Interviewer: The target is a CoA pyrophosphatase from Bacteroidota, possibly just one domain, and the binder is an antibody Fv.

Target sequence: MDLSFQKFVSSISARLSNPLPGEQSQLIMAPYNRSRKEEALAKDPSPRKSAVLVLFFHKRSEPHVLLMKRSSYNGTHSAQVSFPGGKVEQTDTDHFYTALREANEEVGVDRDSVEIIGELSELYIPPSRFLVNPVVGIYQNKPTWQLDPREVQEIIELPLSLLLDDSCCKNGEVLASSINQRIKAPYFDVYGHRVWGATAMMLSELKHIINAY

Starting design: VH: DVQLQESGPSLVKPSQTLSLTCSVTGDSSSSSAWSWIRKFPGNRLEYMGYVDKNGSTGYNPSLKSRISITRDTSKNQYYLDLNSVTTEDTATYYCANMRDGYWGQGTLVTVSA VL: DIVLTQSPATLSVTPGNSVSLSCRASQSRLSFFHWYQQKSHESPRLLIKYVRLRASGIPSRFSGSGSGTDFTLSINSVETEDFGMYFCQQIPGDLLTFGGGTKLEIK

The two are predicted to dock like this:
Amino acid sequence: MDLSFQKFVSSISARLSNPLPGEQSQLIMAPYNRSRKEEALAKDPSPRKSAVLVLFFHKRSEPHVLLMKRSSYNGTHSAQVSFPGGKVEQTDTDHFYTALREANEEVGVDRDSVEIIGELSELYIPPSRFLVNPVVGIYQNKPTWQLDPREVQEIIELPLSLLLDDSCCKNGEVLASSINQRIKAPYFDVYGHRVWGATAMMLSELKHIINAY
Amino acid sequence: DVQLQESGPSLVKPSQTLSLTCSVTGDSSSSSAWSWIRKFPGNRLEYMGYVDKNGSTGYNPSLKSRISITRDTSKNQYYLDLNSVTTEDTATYYCANMRDGYWGQGTLVTVSA
Amino acid sequence: DIVLTQSPATLSVTPGNSVSLSCRASQSRLSFFHWYQQKSHESPRLLIKYVRLRASGIPSRFSGSGSGTDFTLSINSVETEDFGMYFCQQIPGDLLTFGGGTKLEIK
């Protein structure tokens, strides 16, 4: 493992052991009218459970985060950019297992090469009624992926330098596939992809964790 | 909360079948698989196998020719059968739900002539 | 098949001192490595999951570390309730495997 990547891993691991920036940092990138999680859960006390994998890997001399563009056929998140992940299944030992299982199924992540170092703050997604646990991992293998084309249209390897560049944080129209309607929302512009909604909210918290140096 | 209780004989003769029952009480709606684990004298743990909600099983290869794990979902009971036991099978036997971290109290089974 | 080798088999410590327990795996399986504690007359309890994450309710004096095939459980300032057996566990694709255990006892 590259020494600069090792230093990054040590730093982020230490930060994840401290209190997280939390919902306040997520709401900066929320689509309009997002209720606070506590209020939303009071109205939906048995939400659907899911987990995503926030996977760091080293490429081209810097840390990257793994994103994917979902295939355009299913439900609330059709064609959106997201972290690998999915619904907690009854056979999953916990949501960490869910994140690893889904990442393996969707993009070929070798689960045995992921070092889990912590979590980001839990996030409620009103359109899908999912409560999402973002699991943070470090990839200890060569960053090569194998897509399941039924679930994944495209891999997006987000360099950390781009995430930290404020010029990629924009406001504009995005397609909310769940209602087939364009809405105005904050988003990260990642190689022409408009990363918005829950993914942007999680990336916002991550950005705050990294910038708090 | 889910509670697990192992029951069965405390003494089994060599070459016989060891049969144990795990009775589960409480809310098991979140449970997906039920495992058997044993602890030998000298404190070594061995994972024996599981049965899941669909009836599919997975067994430790060292036991695969001798072990059967089954269930009766109407009684919320899970069963371990271990054939052809020897004194080396003397252990404390536990049932567990590994997903949620629930373990039974354990039952000591001695294999002796 | 994965073999987990724990060392030492027995570790004697005076309360207040710190210790490290070792577990070596025959193959590298980072994501599915856990530690269990079992006190006398009790069932095993999940202590550390996924190498370094404390299970709910586990005191901060317990920490996990490691990579590849070498894993360590550290206990800073051992308390009298910490004496008992410690097992490492790994899930190689098919089934769970436990290590042979380390007995932590009063010196």
């Amino acid at each position: 493992m590259d020494l600069s990547f090792q230093k990054f891993v040590s730093s982020i691991s230490a930060r994840l052991s401290n209190p997280l920036p939390g919902e306040q940092s997520q709401l900066i990138m929320a689509p309009y009218n997002r209720s606070r999680k506590e209020e939303a859960l009071a109205k939906d006390p048995s939400p659907r459970k899911s987990a995503v994998l926030v996977l760091f890997f080293h490429k081209r001399s810097e840390p990257h985060v793994l994103l994917m563009k979902r295939s355009s056929y299913n439900g609330t998140h059709s064609a959106q950019v997201s972290f690998p992940g999915g619904k907690v299944e009854q056979t999953d030992t916990d949501h960490f297992y869910t994140a690893l299982r889904e990442a393996n199924e969707e993009v070929g992540v070798d689960r045995d090469s992921v070092e889990i170092i912590g979590e980001l703050s839990e996030l409620y997604i009103p359109p899908s009624r999912f409560l999402v646990n973002p699991v943070v991992g470090i990839y200890q293998n060569k960053p090569t992926w194998q897509l399941d084309p039924r679930e994944v249209q495209e891999i997006i390897e987000l360099p950390l330098s781009l995430l930290l560049d404020d010029s990629c944080c924009k406001n504009g129209e995005v397609l909310a596939s769940s209602i087939n309607q364009r809405i105005k929302a904050p988003y990260f512009d990642v190689y022409g992809h408009r990363v918005w909604g829950a993914t942007a909210m999680m990336l916002s918290e991550l950005k705050h964790i990294i910038n708090a140096y | 909360d889910v509670q697990l209780q192992e029951s069965g004989p405390s003494l089994v003769k060599p070459s016989q079948t060891l049969s144990l029952t795990c009775s589960v009480t409480g809310d098991s709606s979140s449970s997906s698989a039920w495992s058997w684990i044993r602890k030998f004298p000298g404190n070594r743990l061995e994972y024996m196998g599981y049965v899941d909600k669909n009836g599919s099983t997975g067994y430790n290869p060292s036991l695969k020719s001798r072990i059967s794990i089954t269930r009766d979902t109407s009684k919320n009971q899970y069963y371990l059968d271990l054939n052809s036991v020897t004194t080396e099978d003397t252990a404390t036997y536990y049932c567990a739900n590994m997903r949620d971290g629930y373990w039974g109290q354990g039952t000591l089974v001695t294999v002796s002539a | 098949d994965i073999v987990l080798t724990q060392s030492p088999a027995t570790l004697s410590v005076t309360p207040g001192n710190s210790v490290s327990l070792s577990c070596r795996a025959s193959q590298s399986r980072l994501s599915f490595f856990h530690w269990y504690q079992q006190k006398s007359h009790e069932s095993p309890r999940l202590l550390i999951k996924y190498v370094r994450l404390r299970a709910s309710g586990i005191p901060s004096r317990f920490s996990g570390s490691g990579s590849g095939t070498d894993f360590t459980l550290s206990i800073n300032s051992v308390e009298t309730e910490d004496f008992g057996m410690y097992f490492c566990q790994q899930i190689p694709g098919d089934l769970l495997t436990f290590g042979g255990g380390t007995k932590l006892e009063i010196k």

Which site are we discussing?

Designer: A patch spanning the V88–D94 loop, a helix carrying F96, Y97 and L100, and the V114–E119 strand. Target residues go unprefixed, while H: and L: mark the antibody's heavy and light chains, each numbered sequentially. All structures and binding effects here are computed, and only experiments could confirm them.

Interviewer: Each step is compared with the reference, the best design so far. Initially that is the starting design, which has no reliable pose to read contacts from. What about L:F32A + L:R52K, in CDR-L1 and CDR-L2?

Designer: The pair is predicted to be deleterious. Placement stays uncertain, so contacts offer no explanation.

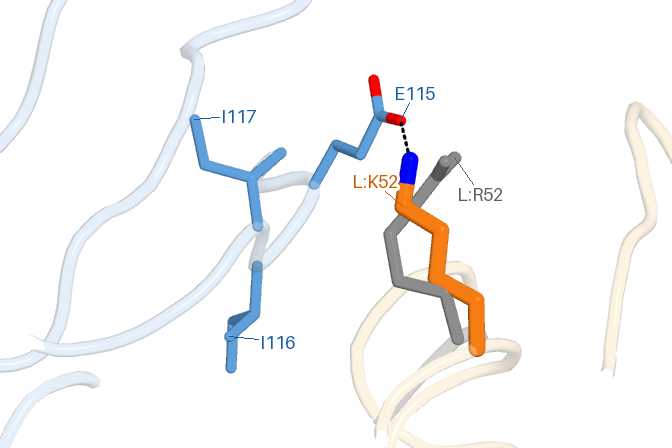
L:R52K near E115, I116 and I117, with the old side chain gray, the new one orange and target residues blue. Only one of the repeated predictions is pictured each time, with dashes for its possible hydrogen bonds; the discussion ignores those that don't recur across predictions.

Interviewer: And H:K53R + L:S31A, in CDR-H2 and CDR-L1, also without known contacts?

Designer: Predicted binding is weaker, again with no dependable pose to interpret.

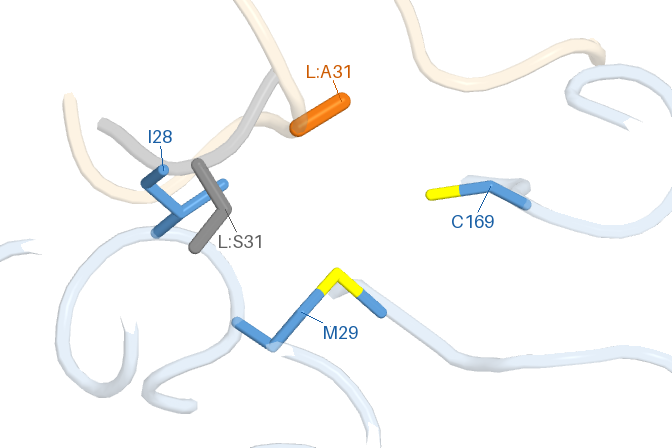
L:S31A with I28, M29 and C169, the old binder laid onto the new pose.

Interviewer: What of H:S31D + L:I91A, in CDR-H1 and CDR-L3?

Designer: This is predicted to be beneficial and becomes the reference. A credible pose emerges, with H:D31 against Q90 and L:A91 making no consistent target contact. Either substitution could be responsible.

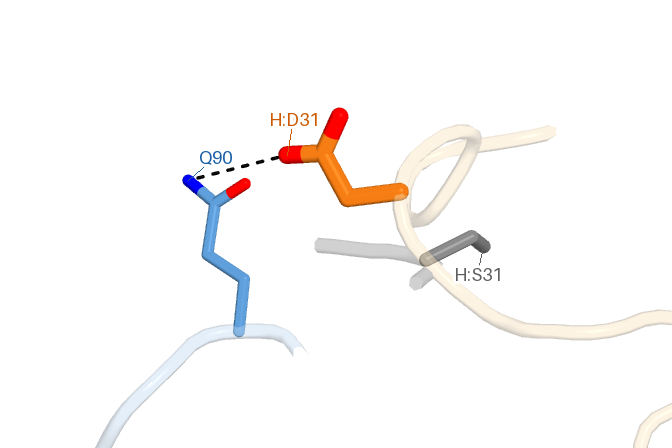
H:S31D beside Q90.

Interviewer: In CDR-L2, L:Y50 hydrogen-bonds to D94 and rests against D94, F96 and I116, while L:L53 meets F96, I116 and I117. What does L:Y50M + L:L53V do?

Designer: The variant is predicted to bind far more weakly, and its pose becomes unreliable. Methionine cannot donate that hydrogen bond and valine shortens the hydrophobic reach, so both may contribute.

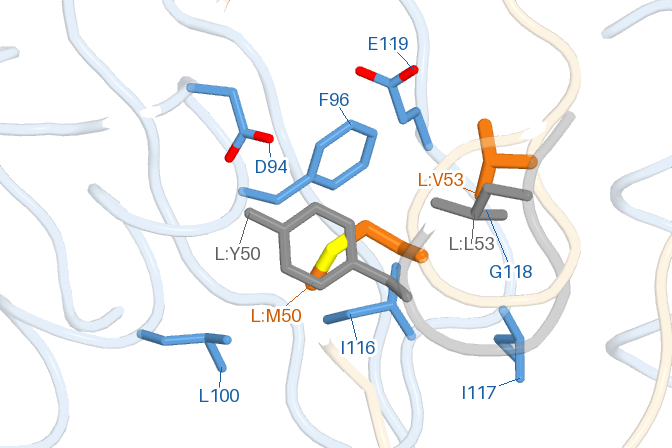
L:Y50M + L:L53V with D94, F96, I116 and I117.

Interviewer: L:R52 forms a salt bridge with E115, hydrogen-bonds to S13 and lies against I117. How does L:R52Y fare?

Designer: It is predicted to be strongly deleterious, leaving no clear pose. Losing the positive charge opposite E115 is a likely cause.

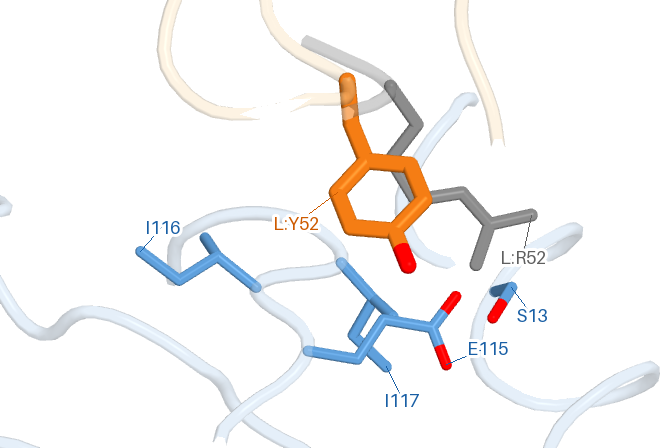
L:R52Y with S13, E115 and I117, the variant laid onto the earlier pose.

Interviewer: Suppose L:Y50T alone replaces the tyrosine that touches D94, F96 and I116?

Designer: Much weaker binding is predicted, without a settled pose. Threonine keeps a hydroxyl but is probably too short to reach D94 or cover the hydrophobic residues.

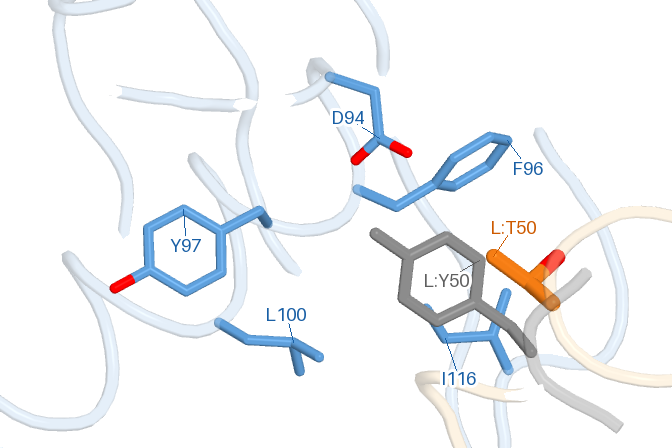
L:Y50T with D94, F96 and I116.

Interviewer: H:R99, in CDR-H3, hydrogen-bonds to the D92 backbone and leans on T93. L:S28, in CDR-L1, grazes D112. What about H:R99V + L:S28Y?

Designer: Together they are predicted to be highly deleterious, and placement turns uncertain. Valine lacks arginine's reach and side-chain donors, though the bulky tyrosine could also interfere.

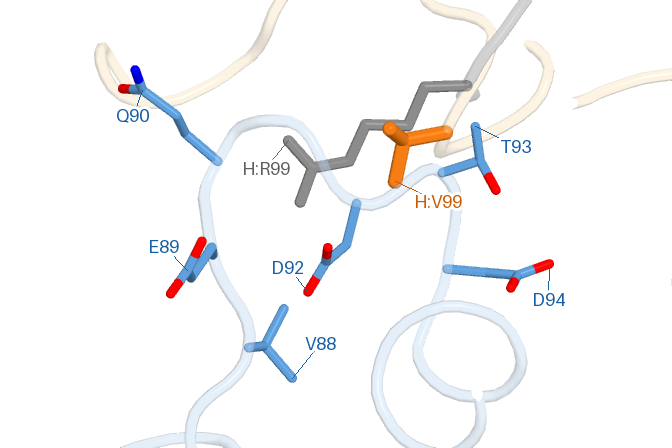
H:R99V with D92, T93 and D94.

Interviewer: What happens with L:Y50H, at that same position beside D94, F96 and I116?

Designer: It is predicted to bind far more tightly, giving a new reference. Histidine keeps the D94 hydrogen bond and the packing against F96 and I116, but no longer presses on D94. Elsewhere, H:D52 meets Q90, the H:K53 backbone hydrogen-bonds to Q90, and H:R99 bonds to the E89 backbone. L:S31 and L:F32 release R111, and L:L53 leaves I116.

Unlike methionine or threonine, histidine still offers both a flat ring and a donor. Its smaller ring may let the heavy chain settle against the target loop.

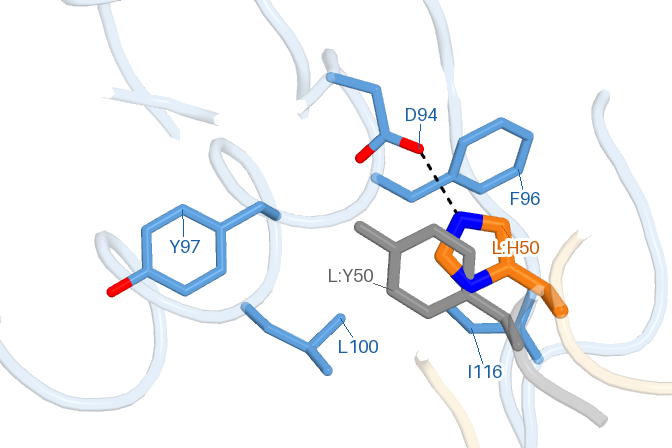
L:Y50H with D94, F96 and I116.

Interviewer: In CDR-L1, L:L30 touches S113, V114, E115 and Q140, and L:F32 sits against F96, Y97 and L100. What follows from L:L30F + L:F32W?

Designer: Predicted binding is far weaker, with no trustworthy pose. Both side chains grow, so either may crowd a surface that already fits.

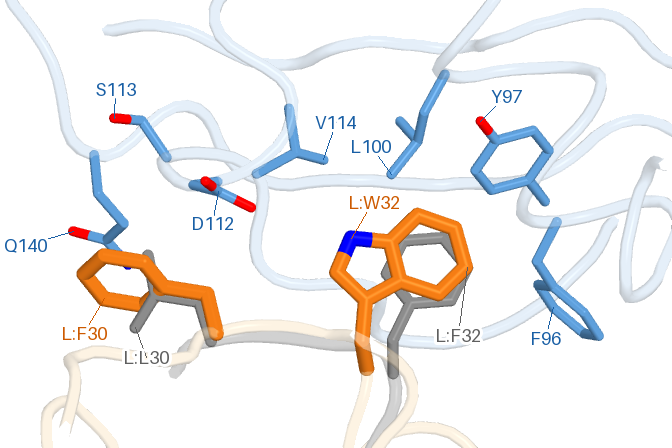
L:L30F + L:F32W with F96, Y97, L100, S113 and V114.

Interviewer: H:D31 only brushes Q90, whereas L:S31 hydrogen-bonds to the backbone of V114 and I116 and contacts I116. And H:D31T + L:S31I?

Designer: A strongly deleterious effect is predicted, and the pose is lost. I suspect isoleucine, which has no hydroxyl to offer the strand, but the substitutions aren't separated.

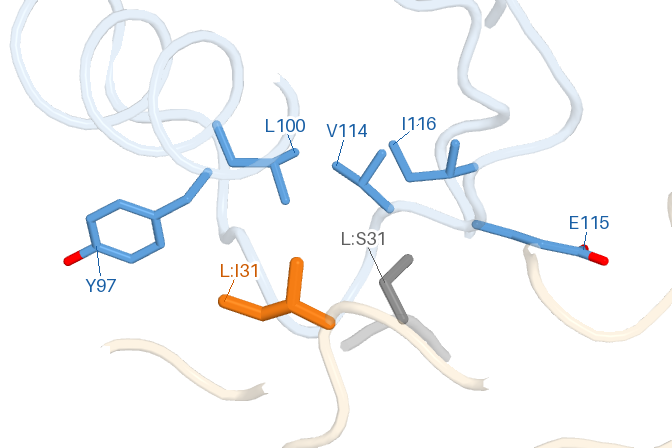
L:S31I with V114, E115 and I116.

Interviewer: H:S32, in CDR-H1, skims Q90, and L:F32 still faces F96, Y97 and L100. How about H:S32A + L:F32I?

Designer: That variant is predicted to bind much more weakly and cannot be placed reliably. Branched isoleucine may cover the helix less well than a flat ring, although alanine could play a part.

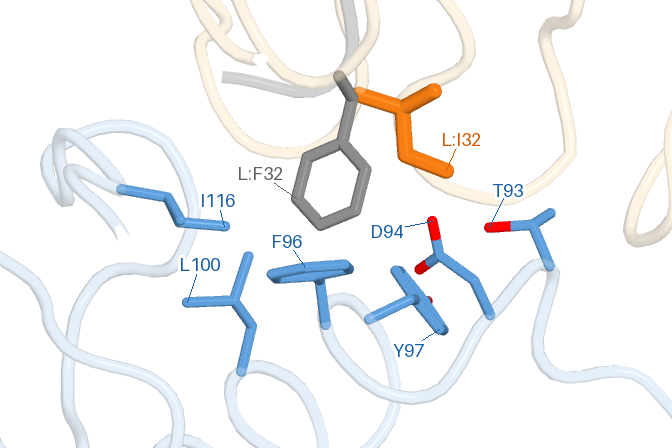
L:F32I with F96, Y97 and L100.

Interviewer: H:D52, in CDR-H2, rests on Q90, which H:S32 just reaches. What does H:S32A + H:D52L bring?

Designer: It is predicted to be beneficial and takes over as the reference. H:L52 contacts both Q90 and T91, H:A32 still grazes Q90, and H:K53 stops packing against it. Leucine may suit this acidic loop by removing a negative charge and adding nonpolar surface, but neither substitution is isolated. Alanine's presence here does make L:F32I the likelier culprit in the previous step.

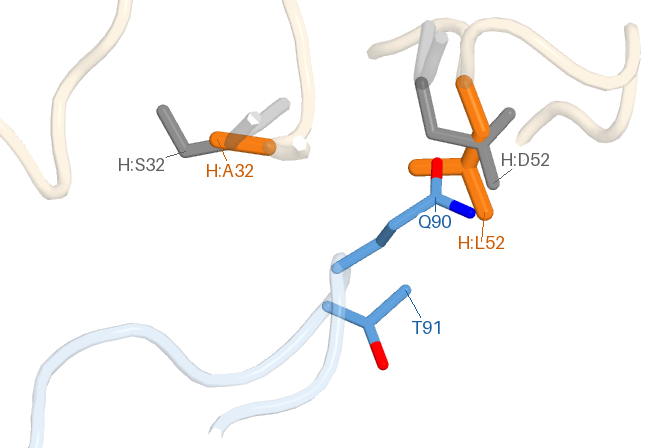
H:S32A + H:D52L with Q90 and T91.

Interviewer: H:S29, in CDR-H1, has no stable target contact, while L:P92, in CDR-L3, lies against Y97. What about H:S29D + L:P92E?

Designer: The prediction is much weaker binding and an unresolved pose. Extra negative charge may be unwelcome near an acidic site, and losing proline could loosen CDR-L3.

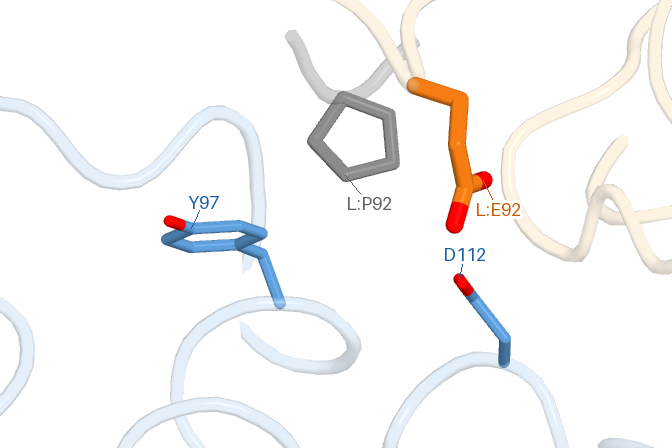
L:P92E with Y97 and D112.

Interviewer: H:R99 now bonds to the E89 backbone and touches T93 and D94. With L:P92 still on Y97, how does H:R99Y + L:P92G fare?

Designer: It is predicted to be severely deleterious, with no convincing pose. Tyrosine removes a positive charge beside the acidic loop, and glycine gives up proline's ring and rigidity. Either might explain it.

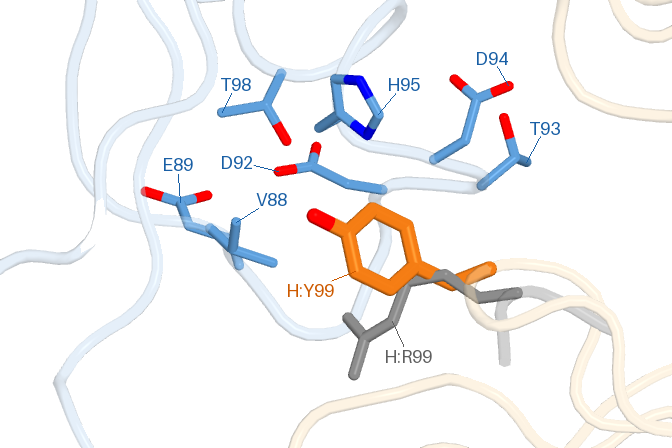
H:R99Y with E89, D92, T93 and D94.

Interviewer: H:A32 lightly touches Q90, and L:L53 contacts F96 and G118. And H:A32N + L:L53F?

Designer: This design is predicted to bind far more weakly, its placement again uncertain. Both replacements are larger, so crowding at either position is plausible.

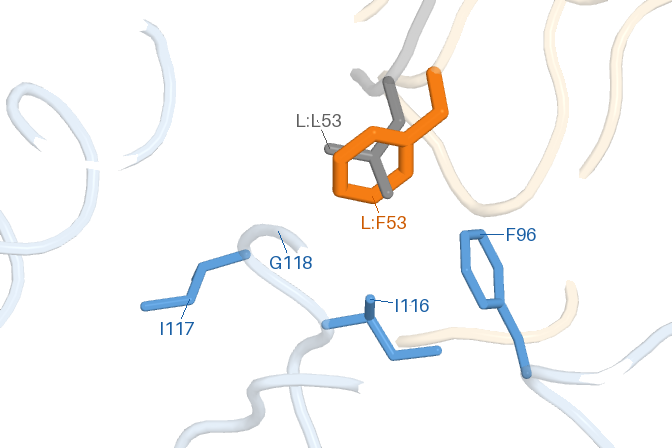
L:L53F with F96, I116, I117 and G118.

Interviewer: Which design comes out best overall?

Designer: The one carrying H:S31D + H:S32A + H:D52L + L:Y50H + L:I91A. It is predicted to bind far more tightly than the start, with moderate confidence in the modelled interface.

Final design: VH: DVQLQESGPSLVKPSQTLSLTCSVTGDSSSDAAWSWIRKFPGNRLEYMGYVLKNGSTGYNPSLKSRISITRDTSKNQYYLDLNSVTTEDTATYYCANMRDGYWGQGTLVTVSA VL: DIVLTQSPATLSVTPGNSVSLSCRASQSRLSFFHWYQQKSHESPRLLIKHVRLRASGIPSRFSGSGSGTDFTLSINSVETEDFGMYFCQQAPGDLLTFGGGTKLEIK

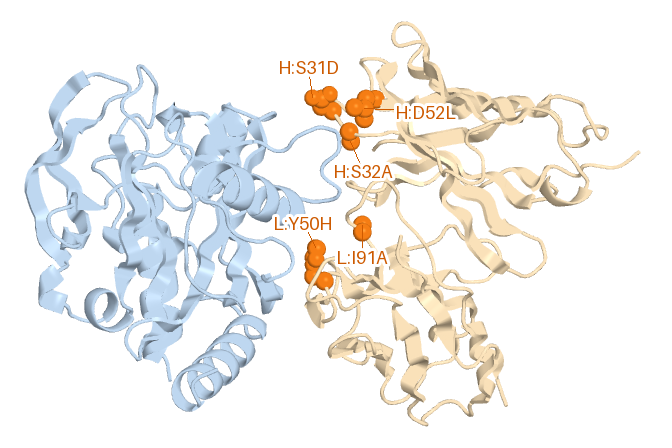
The final complex, with the target pale blue, the binder pale orange and side chains that differ from the start as orange spheres.

Interviewer: So what does this target want from a binder?

Designer: The predictions favor a compact, hydrogen-bonding ring at L:H50, between D94, F96 and I116, and a positive charge at L:R52, opposite E115. Support for the rest comes from paired substitutions and modelled contacts, so it is less certain. The helix appears to suit an aromatic L:F32, a leucine at L:L53 and a rigid L:P92. The strand seems to want the small hydroxyl of L:S31, with L:L30 alongside. On the loop, the models favor the long, positive H:R99 and nonpolar H:L52 against Q90 and T91.

They argue against removing either arginine, giving up the ring at L:H50 or L:F32, replacing L:P92, or enlarging L:L30, L:F32 and L:L53.